Designing a minibinder against succinyl-CoA:3-ketoacid CoA transferase subunit B

The target is succinyl-CoA:3-ketoacid coenzyme A transferase subunit B from a Bacillota bacterium.

Target sequence: MDATILGALEVDQTGSIANWAIPFAEGKYLPGMGGAMDLVGGARKVIAILQHCDKQGGSKILRTCSLPLTGRGVVSTIITELAVFRVDSEGLVLEELTEDMTVEELRSVTDAEFRVPPGGPRRYDTGA

Starting binder sequence: SLNFVLSERQVDRLEVFVAFTLPDGLRYRMVVERDPDDPDRFVVRLRIRDADGDEDSLEVRRFRFLVRLFVRLLRENQ

Co-folded model of the target and the binder:
């Protein structure tokens, strides 16, 4: 099974994604934007990877995307520097959480709702 | 520092990812050189530091980890 990896400006709890474009010439954008739209329309597994918070400290993992969507309901996995979420029919499940943060702290920086699996999330080391 | 050997498309994806995902206050330097032994590959060196020049602060380690994950996913999902 092939997976598509997309960067994003926003991802929400339904798995909808608004990804970015970088202008590199007048009226043109990097191919990733066009290719992302083509790929997210298929049956492929989609992984979104992004910073957890924007420059103002606001969550980029949202209840509902605020920007025009690149894909509706297509993301199966969300990865940030803090956490890994799985997207299922009921929303987000917190599968992994950085070792230096509690679930309560993660909730304080996450707009989206998420469930915690039995036994808690797996912990992952950010390196040091 | 981070060091990768990547295809041209992967380098382009990495450059975009870092430029758009870099947290405020962090700075980076990326050097990309064609692999002399493989014309389809590039050697990428990436160094990240915070505002104090520290390459090992928590913020730098978190972002560096995210970059390593991104590259691993790129390689696994051609």
């Amino acid at each position: 099974m092939d997976a598509t990896i997309l960067g994003a400006l926003e991802v929400d709890q339904t798995g909808s994604i608004a990804n970015w474009a970088i202008p590199f010439a007048e009226g043109k954008y990097l191919p990733g934007m066009g290719g992302a739209m083509d790929l997210v329309g298929g049956a492929r597994k989609v992984i979104a990877i992004l910073q957890h918070c924007d420059k103002q400290g606001g969550s980029k993992i949202l209840r509902t995307c605020s920007l025009p969507l690149t894909g509706r309901g297509v993301v199966s996995t969300i990865i940030t520097e803090l956490a890994v979420f799985r997207v299922d029919s009921e929303g987000l499940v917190l599968e992994e959480l950085t070792e230096d943060m509690t679930v309560e702290e993660l909730r304080s920086v996450t707009d989206a709702e998420f469930r915690v699996p039995p036994g808690g999330p797996r912990r992952y080391d950010t390196g040091a | 520092s981070l060091n990768f050997v990547l295809s041209e498309r992967q380098v382009d994806r990495l450059e975009v990812f870092v430029a758009f995902t870099l947290p405020d206050g962090l700075r980076y330097r990326m050097v990309v050189e064609r692999d002399p032994d493989d014309p389809d590959r590039f050697v990428v060196r990436l160094r990240i530091r915070d505002a104090d020049g520290d390459e090992d602060s928590l913020e730098v380690r978190r972002f560096r980890f995210l970059v390593r994950l991104f590259v691993r996913l790129l390689r696994e999902n051609q």

All structures and outcomes here are computed rather than measured, so real binding may differ.

The first variant swaps F17L in the binder's first helix and F65Q in its second, and the prediction, in short, is far better. The starting design has no reliable placement on the target. Now L17 rests against target I49, while Q65 hydrogen-bonds to target T98 and lies along Y124 and T126. Either swap could be responsible, and both go into the reference, the best design so far.

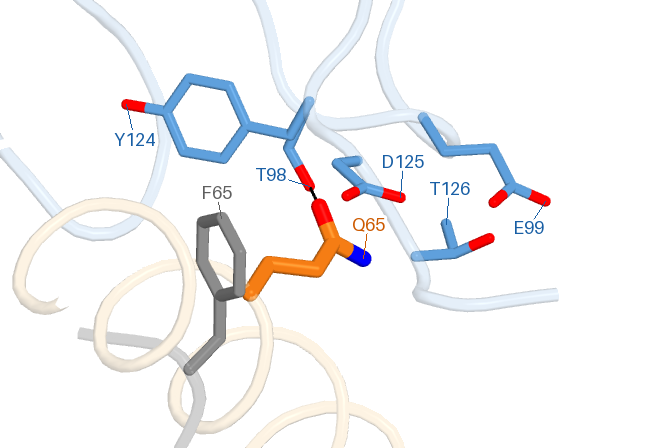
F65Q near target T98, Y124 and T126, with the old side chain gray, the new one orange and target residues blue. Each close-up shows one of several predicted models, with close polar atoms joined by dashes; the text counts only contacts that most of the models share.

In the variant with L58N, R62K, L69I and L73F, all in helix 2, the binder's modelled hold is far weaker. N58 lets go of target D100, and K62 loses arginine's salt bridge to that same aspartate. I69 keeps target I79 and adds Y124, while F73 trades target I5 for T77 and V84. The binder shifts, perhaps because one anchor is lost as bulk is added elsewhere.

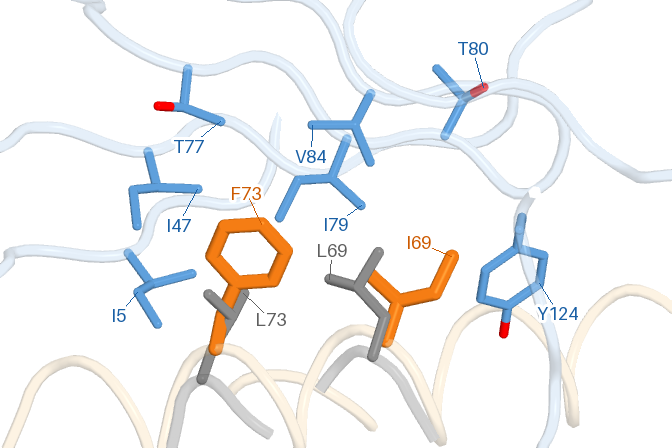
L73F and L69I with target I5, T77, I79, V84 and Y124.

The computed verdict on D24Y, in a binder loop, and L66R, in helix 2, is much worse binding. In the reference, D24 pairs with target K55, and L66 sits against target T80 and E81. Removing a salt bridge or forcing a charge into a packed site could each hurt, but the variant has no dependable pose to inspect.

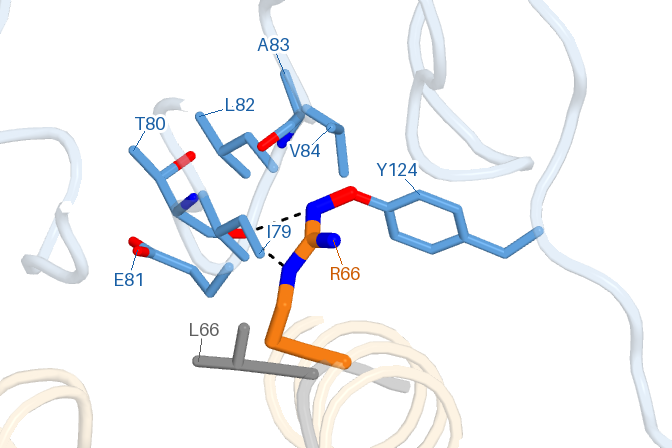
L66R beside target I79, T80 and E81.

Predicted binding after L17A, D24N, Q65Y and L69V is far weaker. The smaller side chains at 17 and 69 presumably cover less of target I49 and I79, N24 has no charge for target K55, and Y65 replaces the glutamine bonded to target T98. No convincing complex forms, and the four effects cannot be separated.

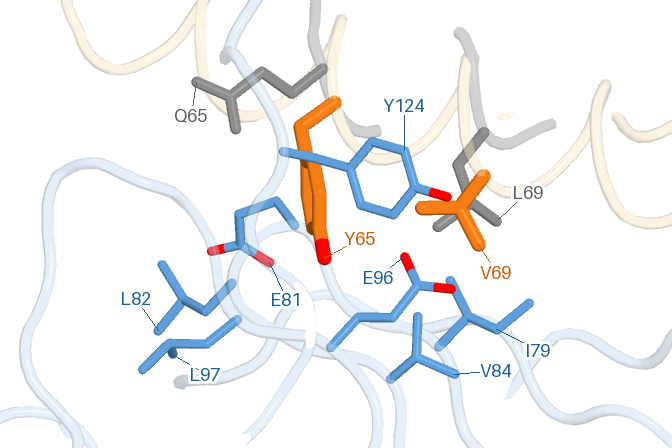
Q65Y and L69V among target I79, V84, E96 and Y124.

With F20Y and T21R in helix 1, binding of the target is expected to deteriorate sharply. Reference F20 lies over target G7 and A8, while T21 touches target I49 and makes a backbone hydrogen bond with Q51. The variant cannot be placed reliably, possibly because these close contacts leave little room for larger, more polar groups.

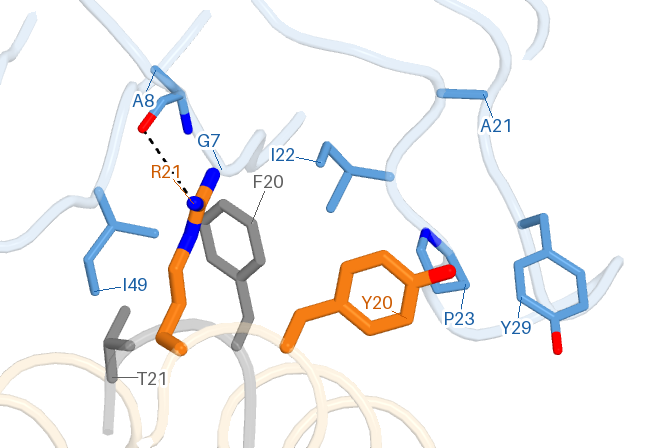
T21R and F20Y near target G7, A8 and I49.

If I had to sum up the prediction for L17F and L69Y in a word, it'd be better. Where L69 met only target I79, tyrosine also reaches V84, Y124 and D125 and hydrogen-bonds to E96. A ring with a polar tip seems suited to this greasy patch with an acidic edge. The restored F17 keeps target I49 and adds F24, so it may contribute too. The binder shifts, bringing its R13 and V16 onto target F24 while breaking the Q65 bond to target T98 and the R72 salt bridge to target E96. This becomes the reference.

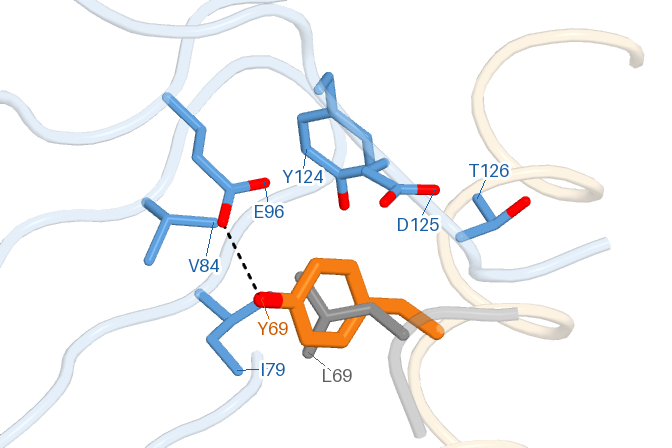
L69Y with target I79, V84, E96, Y124 and D125.

In the R62K and R72M variant, the binder's predicted grip is much weaker. Both arginines make polar links from helix 2 in the reference, R62 to target D100 and R72 to the backbone of target D125. Lysine offers fewer hydrogen-bond donors and methionine's side chain none, which may be why no credible pose remains.

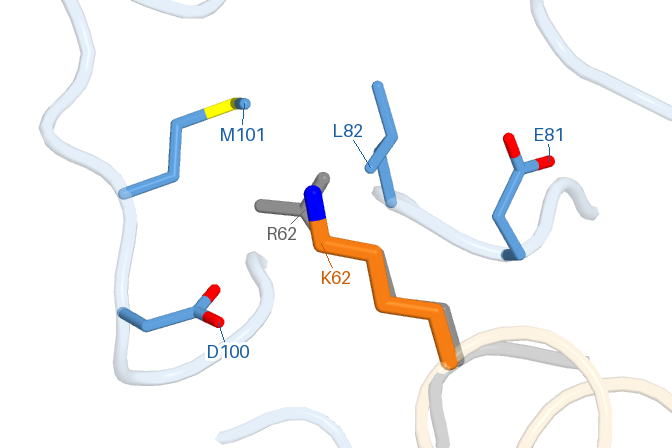
R62K, laid onto the reference pose, near target E81, L82 and D100.

For D24A and Y69S, the modelled verdict is worse binding. A24 gives up the salt bridge to target K55. S69 finds a hydrogen bond to target Y124, but loses the ring's broad packing and its bond to target E96. The new bond apparently cannot repay those losses.

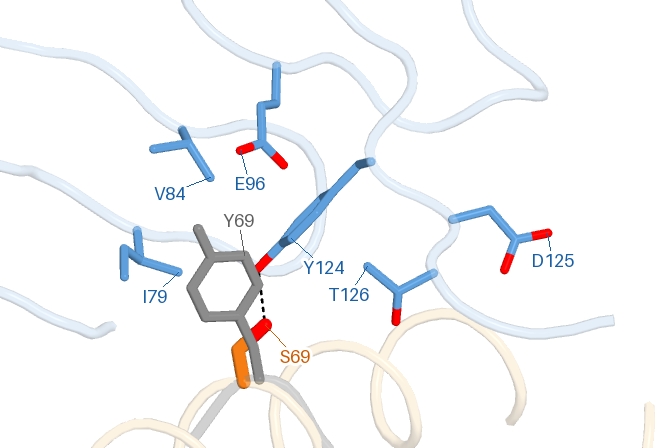
Y69S facing target I79, V84, E96 and Y124.

Computed binding after R13F and T21N, both in helix 1, is stronger. The contacts do not really explain it: F13 leaves target F24 and A25 without finding a steady partner, and N21, like the threonine, only grazes the target around Q51. Binder L73 does gain contact with target I79. Both swaps join the reference.

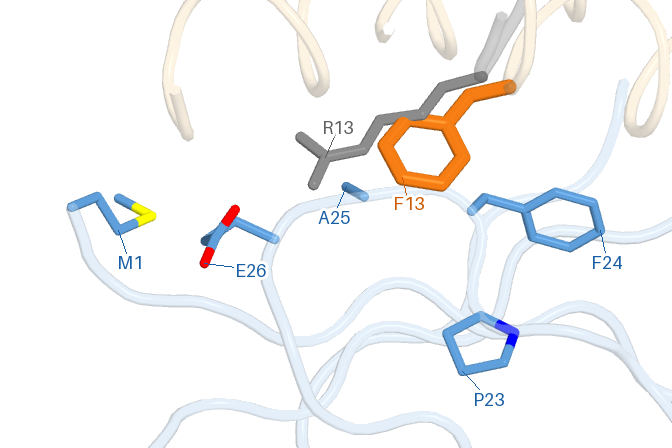
R13F near target F24 and A25.

Binding after Q65T and R72E in helix 2 is predicted to deteriorate badly. T65 retains target Y124 and T126, but E72 loses both the backbone bond to target D125 and the contact with T126. Glutamate cannot donate that bond and may be repelled by nearby acids, so I suspect the charge reversal. Binder R68 and Y69 also lose contacts with this tail of the target.

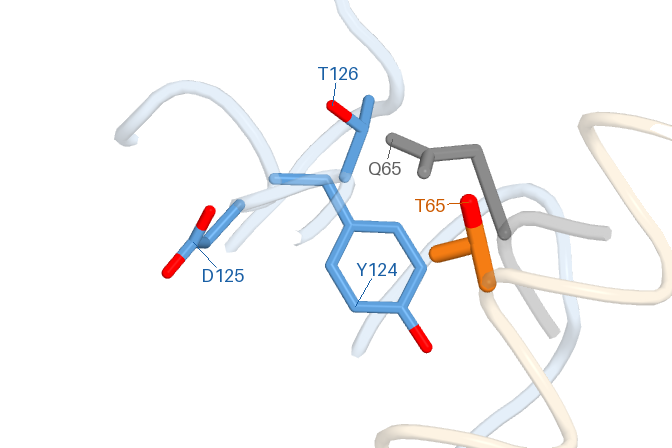
Q65T alongside target Y124, D125 and T126.

Put briefly, F63N and L73N in helix 2 are far worse in the model. N63 gains a hydrogen bond to target Q51, but N73 keeps only I5 of the target's I5, I47 and I79 cluster. An amide probably fits poorly among isoleucines. The binder also moves, loosening contacts at its D24 and Y69.

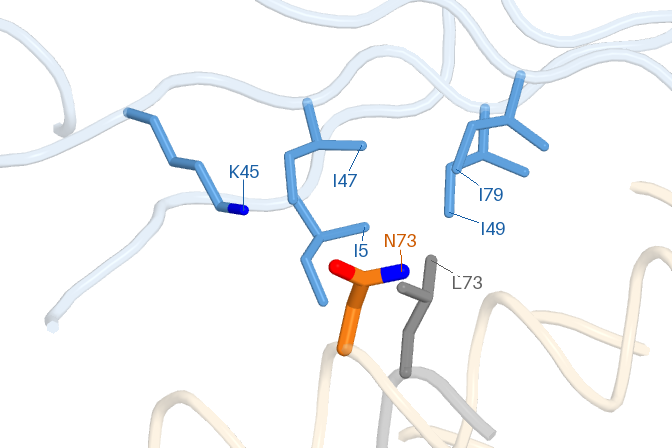
L73N among target I5, I47 and I79.

In the F17Y and L73K variant, the expected hold on the target is weaker. Y17 adds a hydrogen bond to the backbone of target I49, and K73 keeps leucine's isoleucine partners and reaches I49 too. Contacts alone therefore miss the cause, which may be the cost of burying a charge or a hydroxyl.

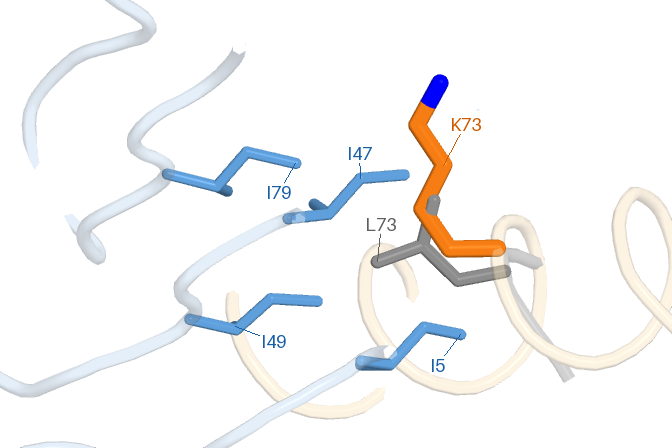
L73K with target I5, I47, I49 and I79.

The predicted verdict on R62K and N77M in helix 2 is that binding worsens. K62 still lies against target E81 and L82 but loses the D100 salt bridge. M77 exchanges a backbone hydrogen bond to target A3 for wider packing that includes target I5, A25 and Y29. That extra surface seems not to replace the polar links.

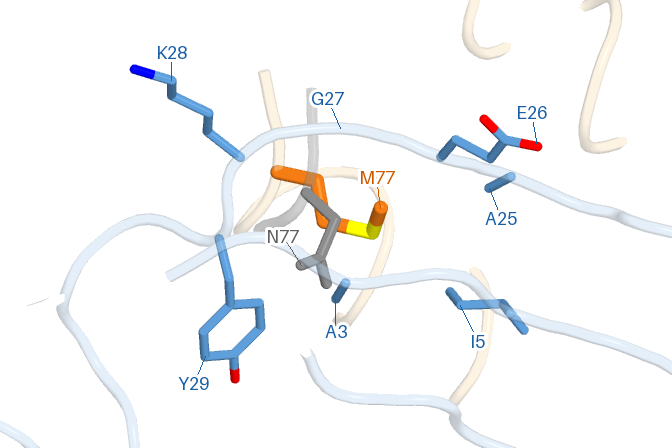
N77M near target A3, I5, A25 and Y29.

Modelled binding after V16Q in helix 1 and F70L, R72K and L74M in helix 2 is stronger. Locally, little explains it. L70 keeps target I5 and I49, K72 keeps target D125 and T126, Q16 leaves target F24, and M74 stays marginal. Elsewhere, binder F13 gains target I5, and binder L66 gains target Q51 and I79, so perhaps the helices seat more snugly. All four swaps enter the reference.

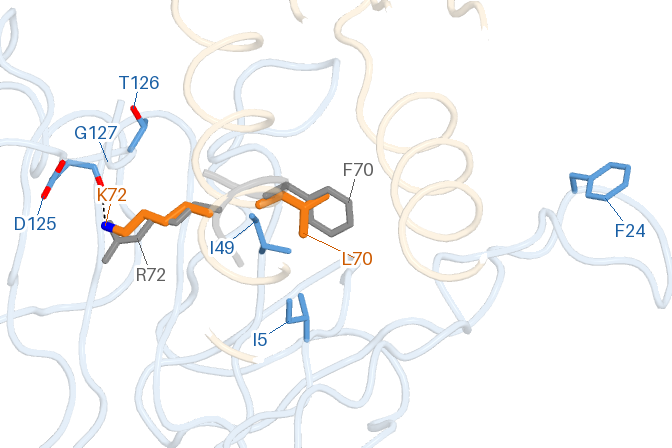
R72K and F70L with target I5, I49, D125 and T126.

After E59A and K72R in helix 2, predicted binding remains comparable. Neither residue at 59 engages the target steadily, and arginine at 72 repeats lysine's backbone bond to target D125 and contact with T126. Either basic residue appears to serve, and the reference stays unchanged.

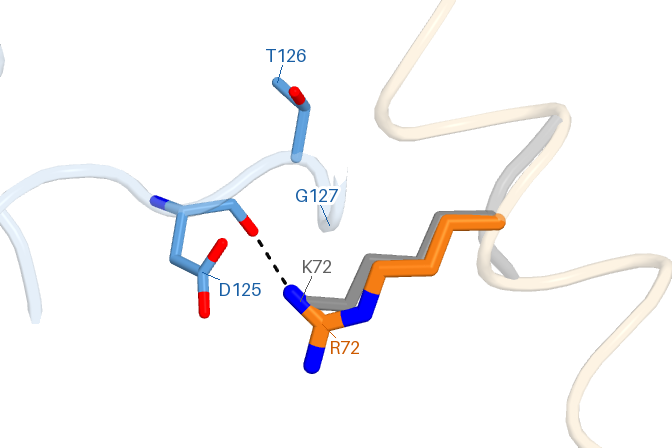
K72R beside target D125, T126 and G127.

I'd sum up the prediction for F13E and Y69H as much worse. By now F13 nestles against target I5, A36 and M37, a nonpolar patch that glutamate abandons. H69 keeps target I79 and hydrogen-bonds to Y124, but loses V84, E96, D125 and T126, probably because its ring has less reach.

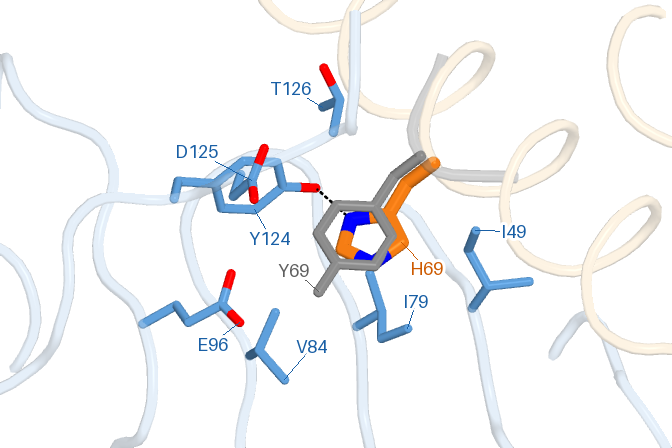
Y69H among target I79, V84, E96 and Y124.

In the variant with F17M, F63H, L66Y and Y69M, the computed hold is far weaker. M17 only brushes target I49, Y66 loses leucine's contacts with target Q51, I79 and T80, and M69 retains just target I79 and Y124, without the E96 bond. New hydrogen bonds from binder H63 and N21 to target Q51 apparently cannot offset the thinner packing.

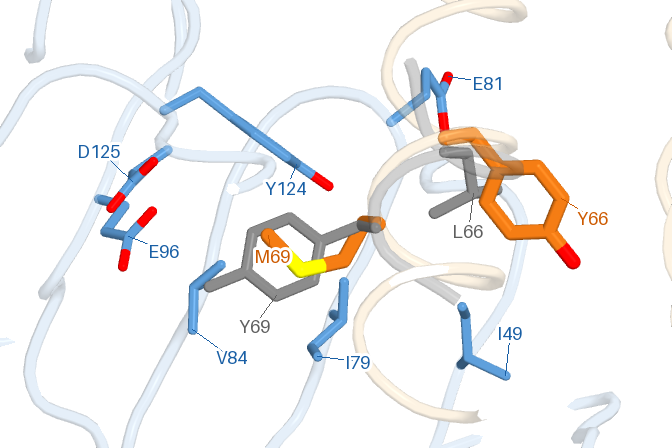
Y69M and L66Y with target I49, I79, E81, E96 and Y124.

The best design overall is the reference established by V16Q, F70L, R72K and L74M, which also carries R13F, T21N, F65Q and L69Y. It has a confidently modelled interface and is predicted to bind far better than the start.

Final sequence: SLNFVLSERQVDFLEQFVAFNLPDGLRYRMVVERDPDDPDRFVVRLRIRDADGDEDSLEVRRFRQLVRYLVKLMRENQ

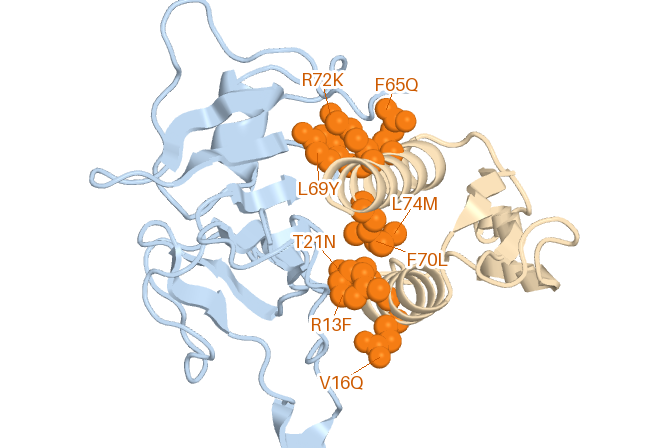
The final complex, with the target pale blue, the binder pale orange and side chains that differ from the start as orange spheres.

The predictions favor a binder that covers the target's I5, I47, I49 and I79 with nonpolar side chains: leucines at binder positions 66, 70 and 73, supported by phenylalanines at 13 and 17. They favor tyrosine at 69, spanning target I79, V84 and Y124 while bonding to E96. Around that core, they prefer aspartate at 24 for target K55, arginine at 62 for target D100, glutamine at 65 beside target T126, and lysine or arginine at 72 for the backbone of target D125.

Because the swaps come in groups, each preference is an inference. On that footing, the predictions argue against polar or charged residues at binder position 73, arginine or tyrosine at 66, smaller replacements for Y69, lysine at 62, glutamate at 13 or 72, and losing the charge at 24. In these models, an extra hydrogen bond at the rim does not rescue a design that gives up core packing.